# Designing a minibinder against cerato-platanin

How can a small helical protein cover a surface that mixes greasy side chains with exposed backbone and scattered charges? Nonpolar groups need close neighbors, while polar groups need partners to replace the water they lose. This is the problem posed by our site on cerato-platanin from Polyporales, which spans strands and loops. All structures and binding effects here are computed, and none has been tested by experiment.

Target sequence: MRSSTFASVAALLAFPVVHGQDMGTPMNVSVSFDQTYDNPNNSMDLVACSDGINGLITRNGWTTFGQASGFPNIGGSFAVAGFDSPNCGTCWQLSFAATNKTLNVLAIDVAPLGFNIALEAMNVLTNNASVDLGRVEMTAVQVDATGCEQGGVKKLPPSVHG

Starting binder, 81 residues: MTMDEFYDSDDLDEMERYVAERYGGVLERILRGPDGERLLRMMYEDAEEALAMPGLDERNRRRNERMKALAERYREEIERR

Predicted complex (target, then binder):
């Protein structure tokens, strides 16, 4: 196996085209929860989408989880592979077939091979069965960033002391 | 193993065990399903793009290199079948 073989895949497309190319195209992903994301007072320094050109502290001044757009509907995504990912702040619509529930989640962190989201968010999707279910398969599709603007800023004014 | 320990691990076998533990019975279905190759490609490409960014410190550079290596390892495992 040669990593250079898959470098040709990276060379096929310009930067934003890769992200736009996946918008509206659903995929099967693994979804789990982590209650770290439920705490509005946790520092954004804890996650991959903290500093850097694409980070959410840098772009939006969000220094705590509670300041993130759509909190507590936030978490880690497979699309964010590491620090300063170009996919930081992308919005993902998760759908759980067993309950027919859908929820938009803001990507702020890494989660290999799927999503790792606030327990409260996963409980919306699972009808409060997340702890019993653990990790389940859902459908994810990237949606416009405006799909994640509803709730976080409106619900709790975060500390913005600098 | 915690999430922080996962990102700082130098041991791909350890990292794979962490993922397998957290993903349980869904892991194989996702990786061998219709979207497995696309998911791994997106993970690999995002890590490569992050590695090209200026100002990346050594710790985070290693984290992205490990994520690339992990994606490659899973792709190889899928191809073995």
């Amino acid at each position: 196996m040669r990593s250079s073989t898959f470098a040709s895949v990276a060379a096929l497309l310009a930067f934003p085209v890769v992200h736009g190319q996946d918008m509206g195209t659903p995929m099967n992903v693994s979804v789990s929860f982590d209650q770290t994301y439920d705490n509005p007072n946790n520092s954004m320094d804890l996650v991959a989408c903290s500093d850097g050109i694409n980070g959410l502290i840098t772009r939006n001044g969000w220094t705590t989880f509670g300041q993130a757009s759509g909190f507590p509907n936030i978490g880690g995504s497979f699309a964010v592979a590491g620090f300063d990912s170009p996919n930081c702040g992308t919005c993902w619509q998760l759908s759980f077939a067993a309950t027919n529930k859908t929820l938009n989640v803001l990507a702020i962190d890494v989660a290999p091979l799927g999503f790792n989201i606030a327990l409260e968010a996963m409980n919306v999707l699972t009808n409060n069965a997340s702890v019993d279910l653990g990790r389940v398969e859902m459908t994810a599709v990237q949606v416009d960033a405006t799909g994640c603007e509803q709730g976080g800023v409106k619900k709790l004014p975060p500390s913005v002391h600098g | 193993m915690t999430m922080d320990e996962f990102y700082d691990s130098d041991d791909l076998d350890e990292m794979e065990r962490y993922v397998a533990e957290r993903y349980g019975g869904v892991l194989e279905r996702i990786l061998r399903g219709p979207d497995g190759e696309r998911l791994l490609r997106m993970m690999y490409e995002d890590a490569e793009e992050a590695l090209a960014m200026p100002g990346l410190d050594e710790r985070n550079r290693r984290r992205n290199e490990r994520m690339k290596a992990l994606a490659e390892r899973y792709r190889e495992e899928i191809e073995r079948r």

Each mutant is made from the working design, the best so far, and compared with it. Edits always refer to the binder.

## 1. L39M/M53Q

What follows from putting methionine at 39 in helix 4 and glutamine at 53 in a loop?

Prediction: The mutant is far superior by the score and becomes the working design. Met39 keeps leucine's contacts with target Met27, Phe78 and Leu113 and adds Val29, perhaps because its flexible chain reaches farther. Position 53 moves from target Ile53 to Asp84, and binder Tyr7 gains a hydrogen bond to the target's Phe83 backbone. Neither edit can be credited alone.

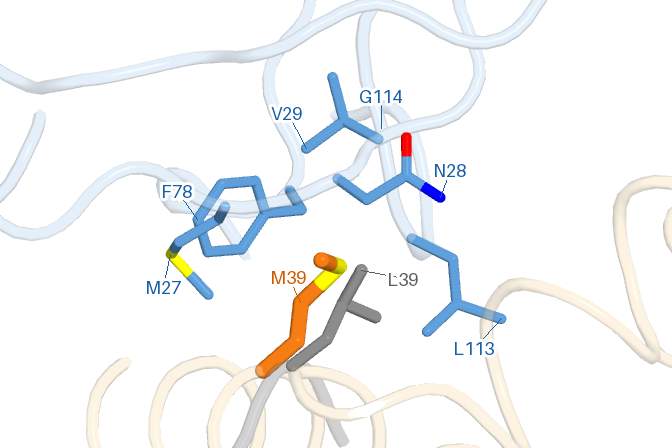
L39M beside target Met27, Val29, Phe78 and Leu113, with the old side chain gray, the new one orange and target residues blue. Each close-up shows one of several predicted models, with close polar atoms joined by dashes; the text counts only contacts that most of the models share.

## 2. D46L/E49N

How does helix 4 respond when two acids become leucine and asparagine?

Prediction: The mutant comes out far behind. Asp46 hydrogen-bonds to target Ser85, Asn87 and the Ala81 backbone, which leucine's side chain cannot do; it lies against Phe78 and Ala79 instead. Position 49 loses target Pro86, and the binder shifts. The lost hydrogen bonds are a plausible cause, though both edits may contribute.

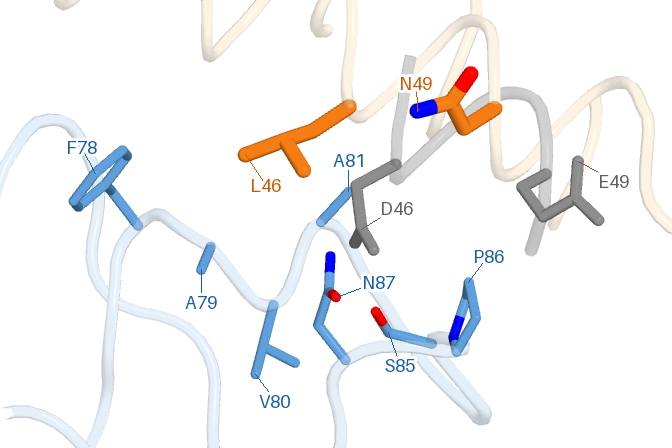
D46L/E49N with target Phe78, Ala79, Ala81, Ser85, Pro86 and Asn87.

## 3. M43F

What does an aromatic ring do at position 43 in helix 4?

Prediction: A much weaker binder is expected. Met43 nestles against target Phe78, Pro112 and Leu113, whereas Phe43 touches only Ala81. Both side chains are hydrophobic, so the rigid ring probably has the wrong shape for this patch.

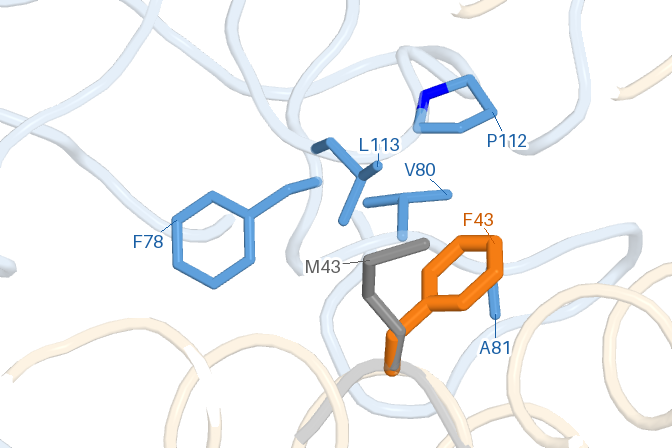
M43F with target Phe78, Ala81, Pro112 and Leu113.

## 4. M42N/D46Y

Suppose helix 4 takes asparagine at 42 and tyrosine at 46: what then?

Prediction: The pair greatly destabilizes the modeled complex, and no reliable binding arrangement emerges. Met42 normally touches target His19, Asp22, Met27 and Phe78. Removing that nonpolar cover while replacing the compact Asp46 with a ring could disrupt both spots, but the new contacts are unknown.

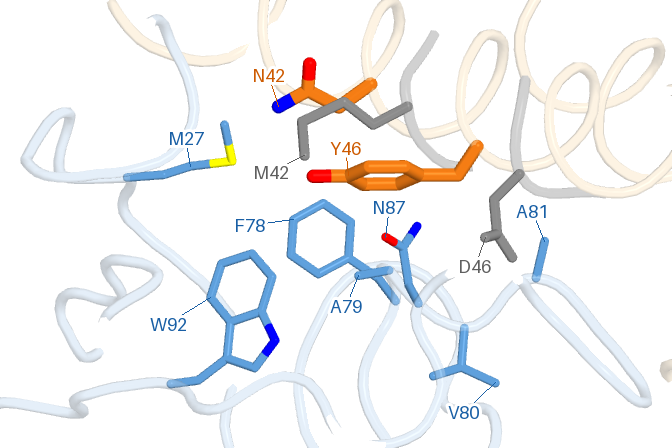
M42N/D46Y near target Met27, Phe78, Ala81 and Asn87.

## 5. N64L

What happens when an amide in helix 5 gives way to a similarly sized hydrocarbon?

Prediction: The mutant comes out ahead, and N64L joins the working design. Asn64 touches target Gly82 and Phe83 and hydrogen-bonds to the Phe83 backbone. Leu64 gives up that bond and rests on Ala81 and Gly82. Covering these small residues with a compact nonpolar group may be worth more than the bond.

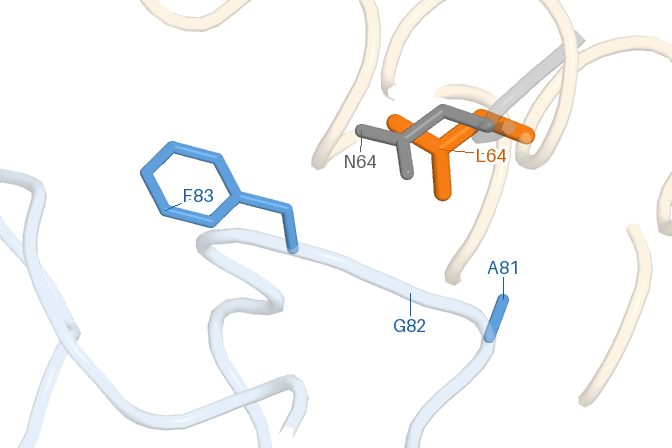
N64L with target Ala81, Gly82 and Phe83.

## 6. N60R

How does a long, positive side chain fare at 60 in helix 5?

Prediction: The score is essentially level, so the working design keeps Asn60. Both asparagine and arginine lean on target Phe83, and the added charge finds no acidic partner.

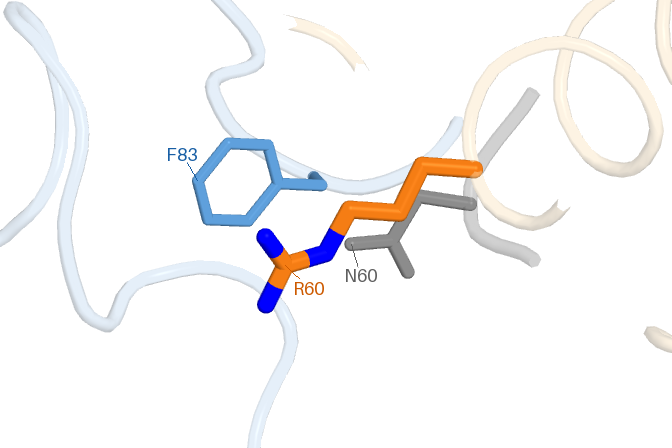
N60R beside target Phe83.

## 7. Y23F/D46S

What comes of removing a hydroxyl in helix 2 and shortening position 46 to serine?

Prediction: This mutant is far inferior by the score. Phe23 retains tyrosine's contacts with target Ser30, Pro112, Leu113 and Arg135, but loses the hydrogen bond to the Pro112 backbone. Ser46 bonds to target Ser85 and the Ala79 and Ala81 backbones, but not Asn87. Binder Met43 also leaves target Pro112 and Leu113. Either edit could be responsible.

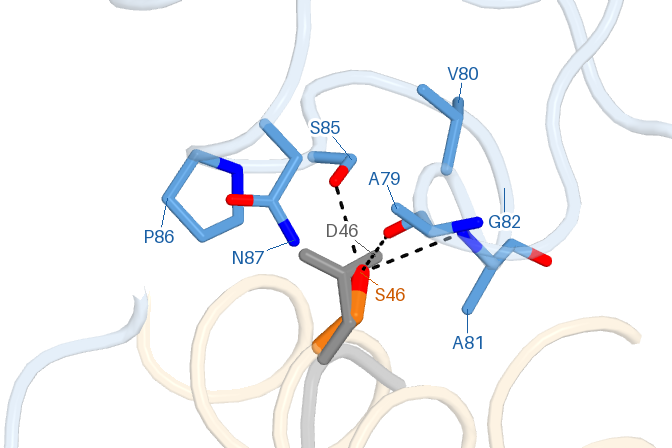
D46S with target Ala79, Ala81, Ser85 and Asn87.

## 8. Y23I/D46L

What if those same positions become aliphatic?

Prediction: The mutant falls far behind, and its placement on the target is uncertain. Neither new side chain can form the hydrogen bonds of Tyr23 or Asp46, and isoleucine also lacks tyrosine's broad ring. These losses may explain the result, but their effects cannot be separated.

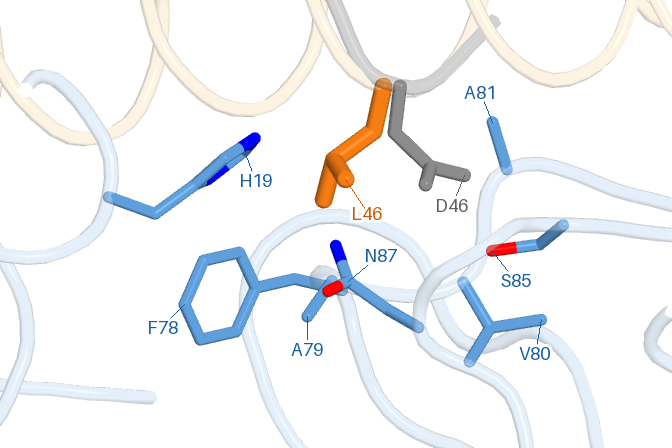
D46L, laid onto the working design's pose, near target Ala81, Ser85 and Asn87.

## 9. R29K/Y74E

What is the effect of lysine at 29 in helix 3 together with glutamate at 74 in helix 5?

Prediction: Binding is expected to be much weaker. Lys29 preserves arginine's salt bridge to target Glu137, although binder Ile30 loses touch with that residue. Tyr74 only grazes target Leu113, and Glu74 has no lasting partner. Such modest contact changes do not explain so large a drop.

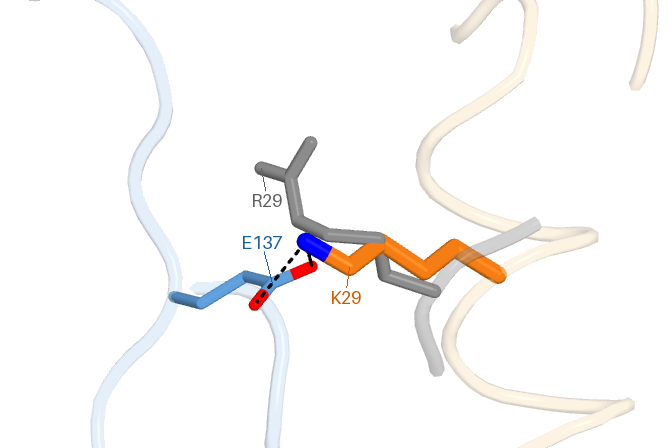
R29K beside target Glu137.

## 10. R22L/A50E

How does the binder take to leucine at 22 in helix 2 and glutamate at 50 in helix 4?

Prediction: The pair strongly destabilizes the modeled complex. Leu22 keeps the backbone hydrogen bond to target Arg135 and adds Ser32, but binder Tyr23 loses its packing against target Pro112 and Arg135. Where Ala50 skims the target loop, Glu50 presses on Gly82, Ser85 and Pro86 and bonds to the Gly82 backbone. Disturbing Tyr23, or placing an acid near target Asp84, might outweigh these additions.

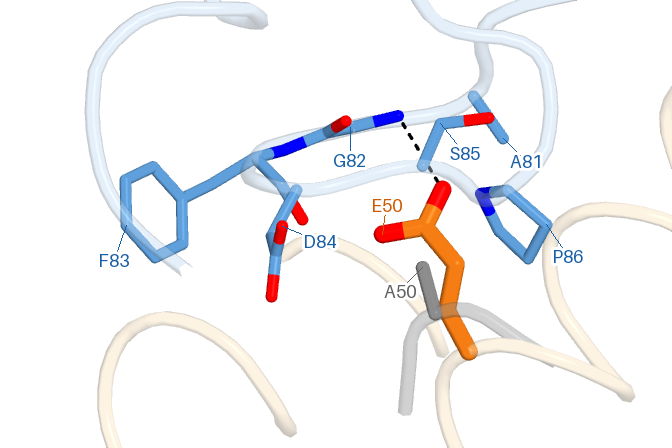
A50E with target Gly82, Asp84, Ser85 and Pro86.

## 11. L31S

What does a small polar residue do at 31 in helix 3?

Prediction: By the score, the mutant is greatly inferior. Leu31 rests against target Leu113, while Ser31 makes no persistent target contact. The leucine probably helps shield this hydrophobic spot from water, and may also support the binder's own fold.

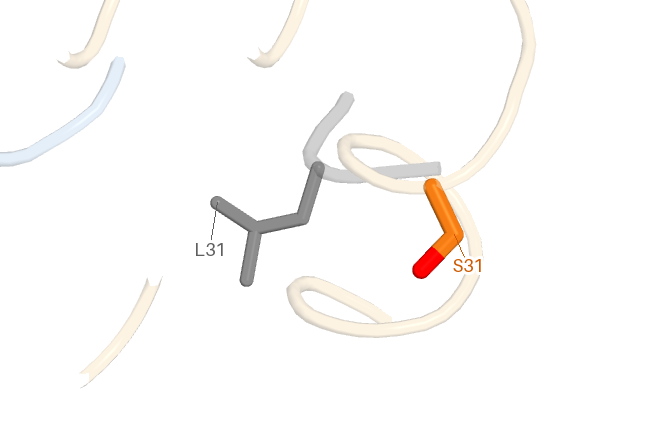
L31S, with the old binder laid onto the new pose and no target residue close enough to draw.

## 12. A50I

What changes when position 50 grows into a branched hydrocarbon?

Prediction: The mutant comes out about even, and Ala50 stays. Ile50 turns alanine's light touch into packing against target Ala81, Gly82 and Ser85. Meanwhile, binder Gln53 and Pro54 lose target Asp84 and Ile53, respectively, so gains and losses may cancel.

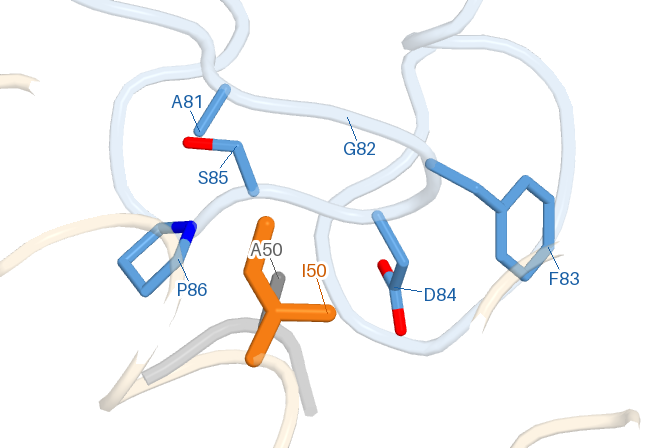
A50I with target Ala81, Gly82 and Ser85.

## 13. M39F

How does phenylalanine compare with methionine at 39?

Prediction: It is expected to make a far weaker binder. Phe39 abandons target Met27, Val29, Phe78 and Leu113 for Ala81 and Pro112, and the binder sits differently. Leucine and methionine both occupy the original patch, suggesting that it accommodates aliphatic chains more readily than a ring.

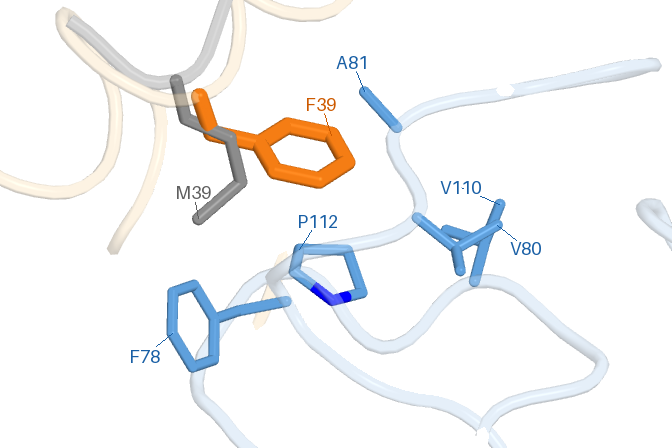
M39F, with the old binder laid onto the new pose, near target Phe78, Ala81 and Pro112.

## 14. L64F

And how does phenylalanine compare with leucine at 64?

Prediction: The mutant lands far behind. Phe64 keeps target Ala81 and Gly82 and adds Phe83, but binder Met43 loses target Pro112 and Leu113, and binder Val26 loses target Ser30. The extra bulk may loosen the fit elsewhere.

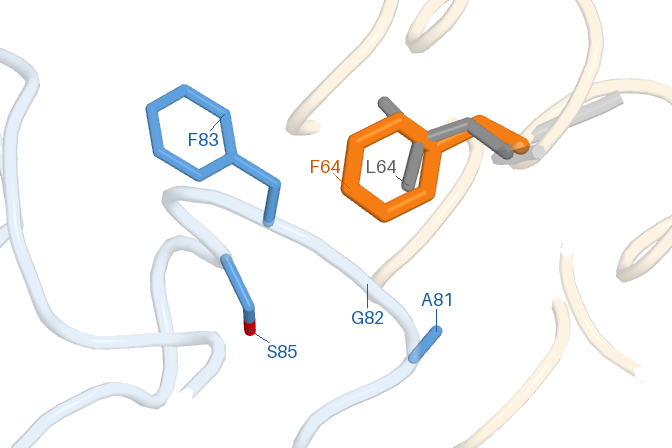
L64F, with the old binder laid onto the new pose, beside target Ala81, Gly82 and Phe83.

## 15. N60E/L64Y

What results from glutamate at 60 and tyrosine at 64?

Prediction: The mutant is inferior by the score, so the working design stands. Glu60 still touches target Phe83. Tyr64 adds Phe83 to leucine's contacts and hydrogen-bonds to the target backbone at Gly82, Phe83 and Ser85, yet binder Met43 again loses target Pro112 and Leu113. The bonds may partly offset the ring's bulk, although the accompanying edit clouds that inference.

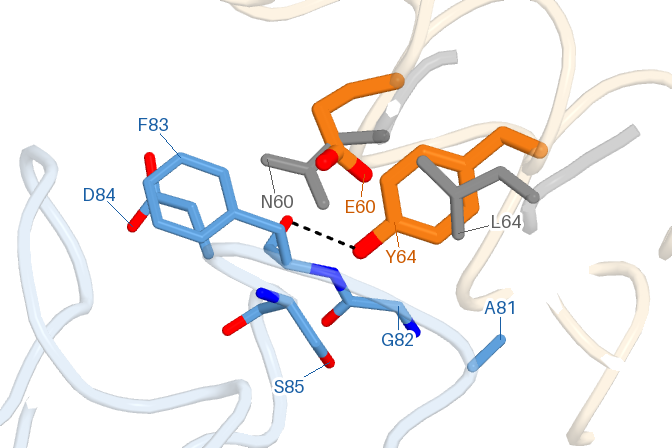
N60E/L64Y with target Ala81, Gly82, Phe83 and Ser85.

## What this target wants from a binder

The best design is mutant 5, carrying L39M/M53Q/N64L. It scores far above the start, and its interface is modeled with confidence.

Final sequence: MTMDEFYDSDDLDEMERYVAERYGGVLERILRGPDGERMLRMMYEDAEEALAQPGLDERNRRRLERMKALAERYREEIERR

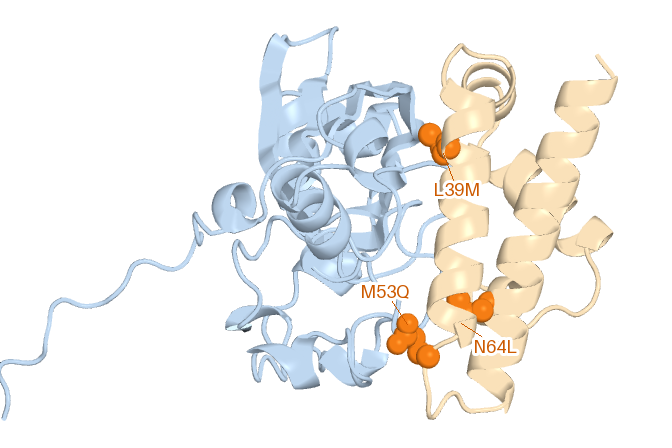
The final complex, with the target pale blue, the binder pale orange and side chains that differ from the start as orange spheres.

The predictions favor aliphatic side chains over the target's hydrophobic patch around Met27, Phe78 and Leu113, supplied by binder Leu31, Met39, Met42 and Met43. They also favor a compact leucine at 64 against target Ala81 and Gly82.

Polar contacts surround this core. Binder Asp46 bonds to the target loop at Ala81, Ser85 and Asn87, and Tyr23 to the target's Pro112 backbone. Every mutant replacing either scores far lower, though always with a second edit present. Binder Arg29 pairs with target Glu137, and binder Arg38 with target Asp22, a salt bridge no edit tests.

Position 50 tolerates isoleucine and position 60 arginine, without predicted gain. The predictions argue against rings at 39, 43 and 64, against serine at 31, and against adding local contacts at the expense of the core's fit.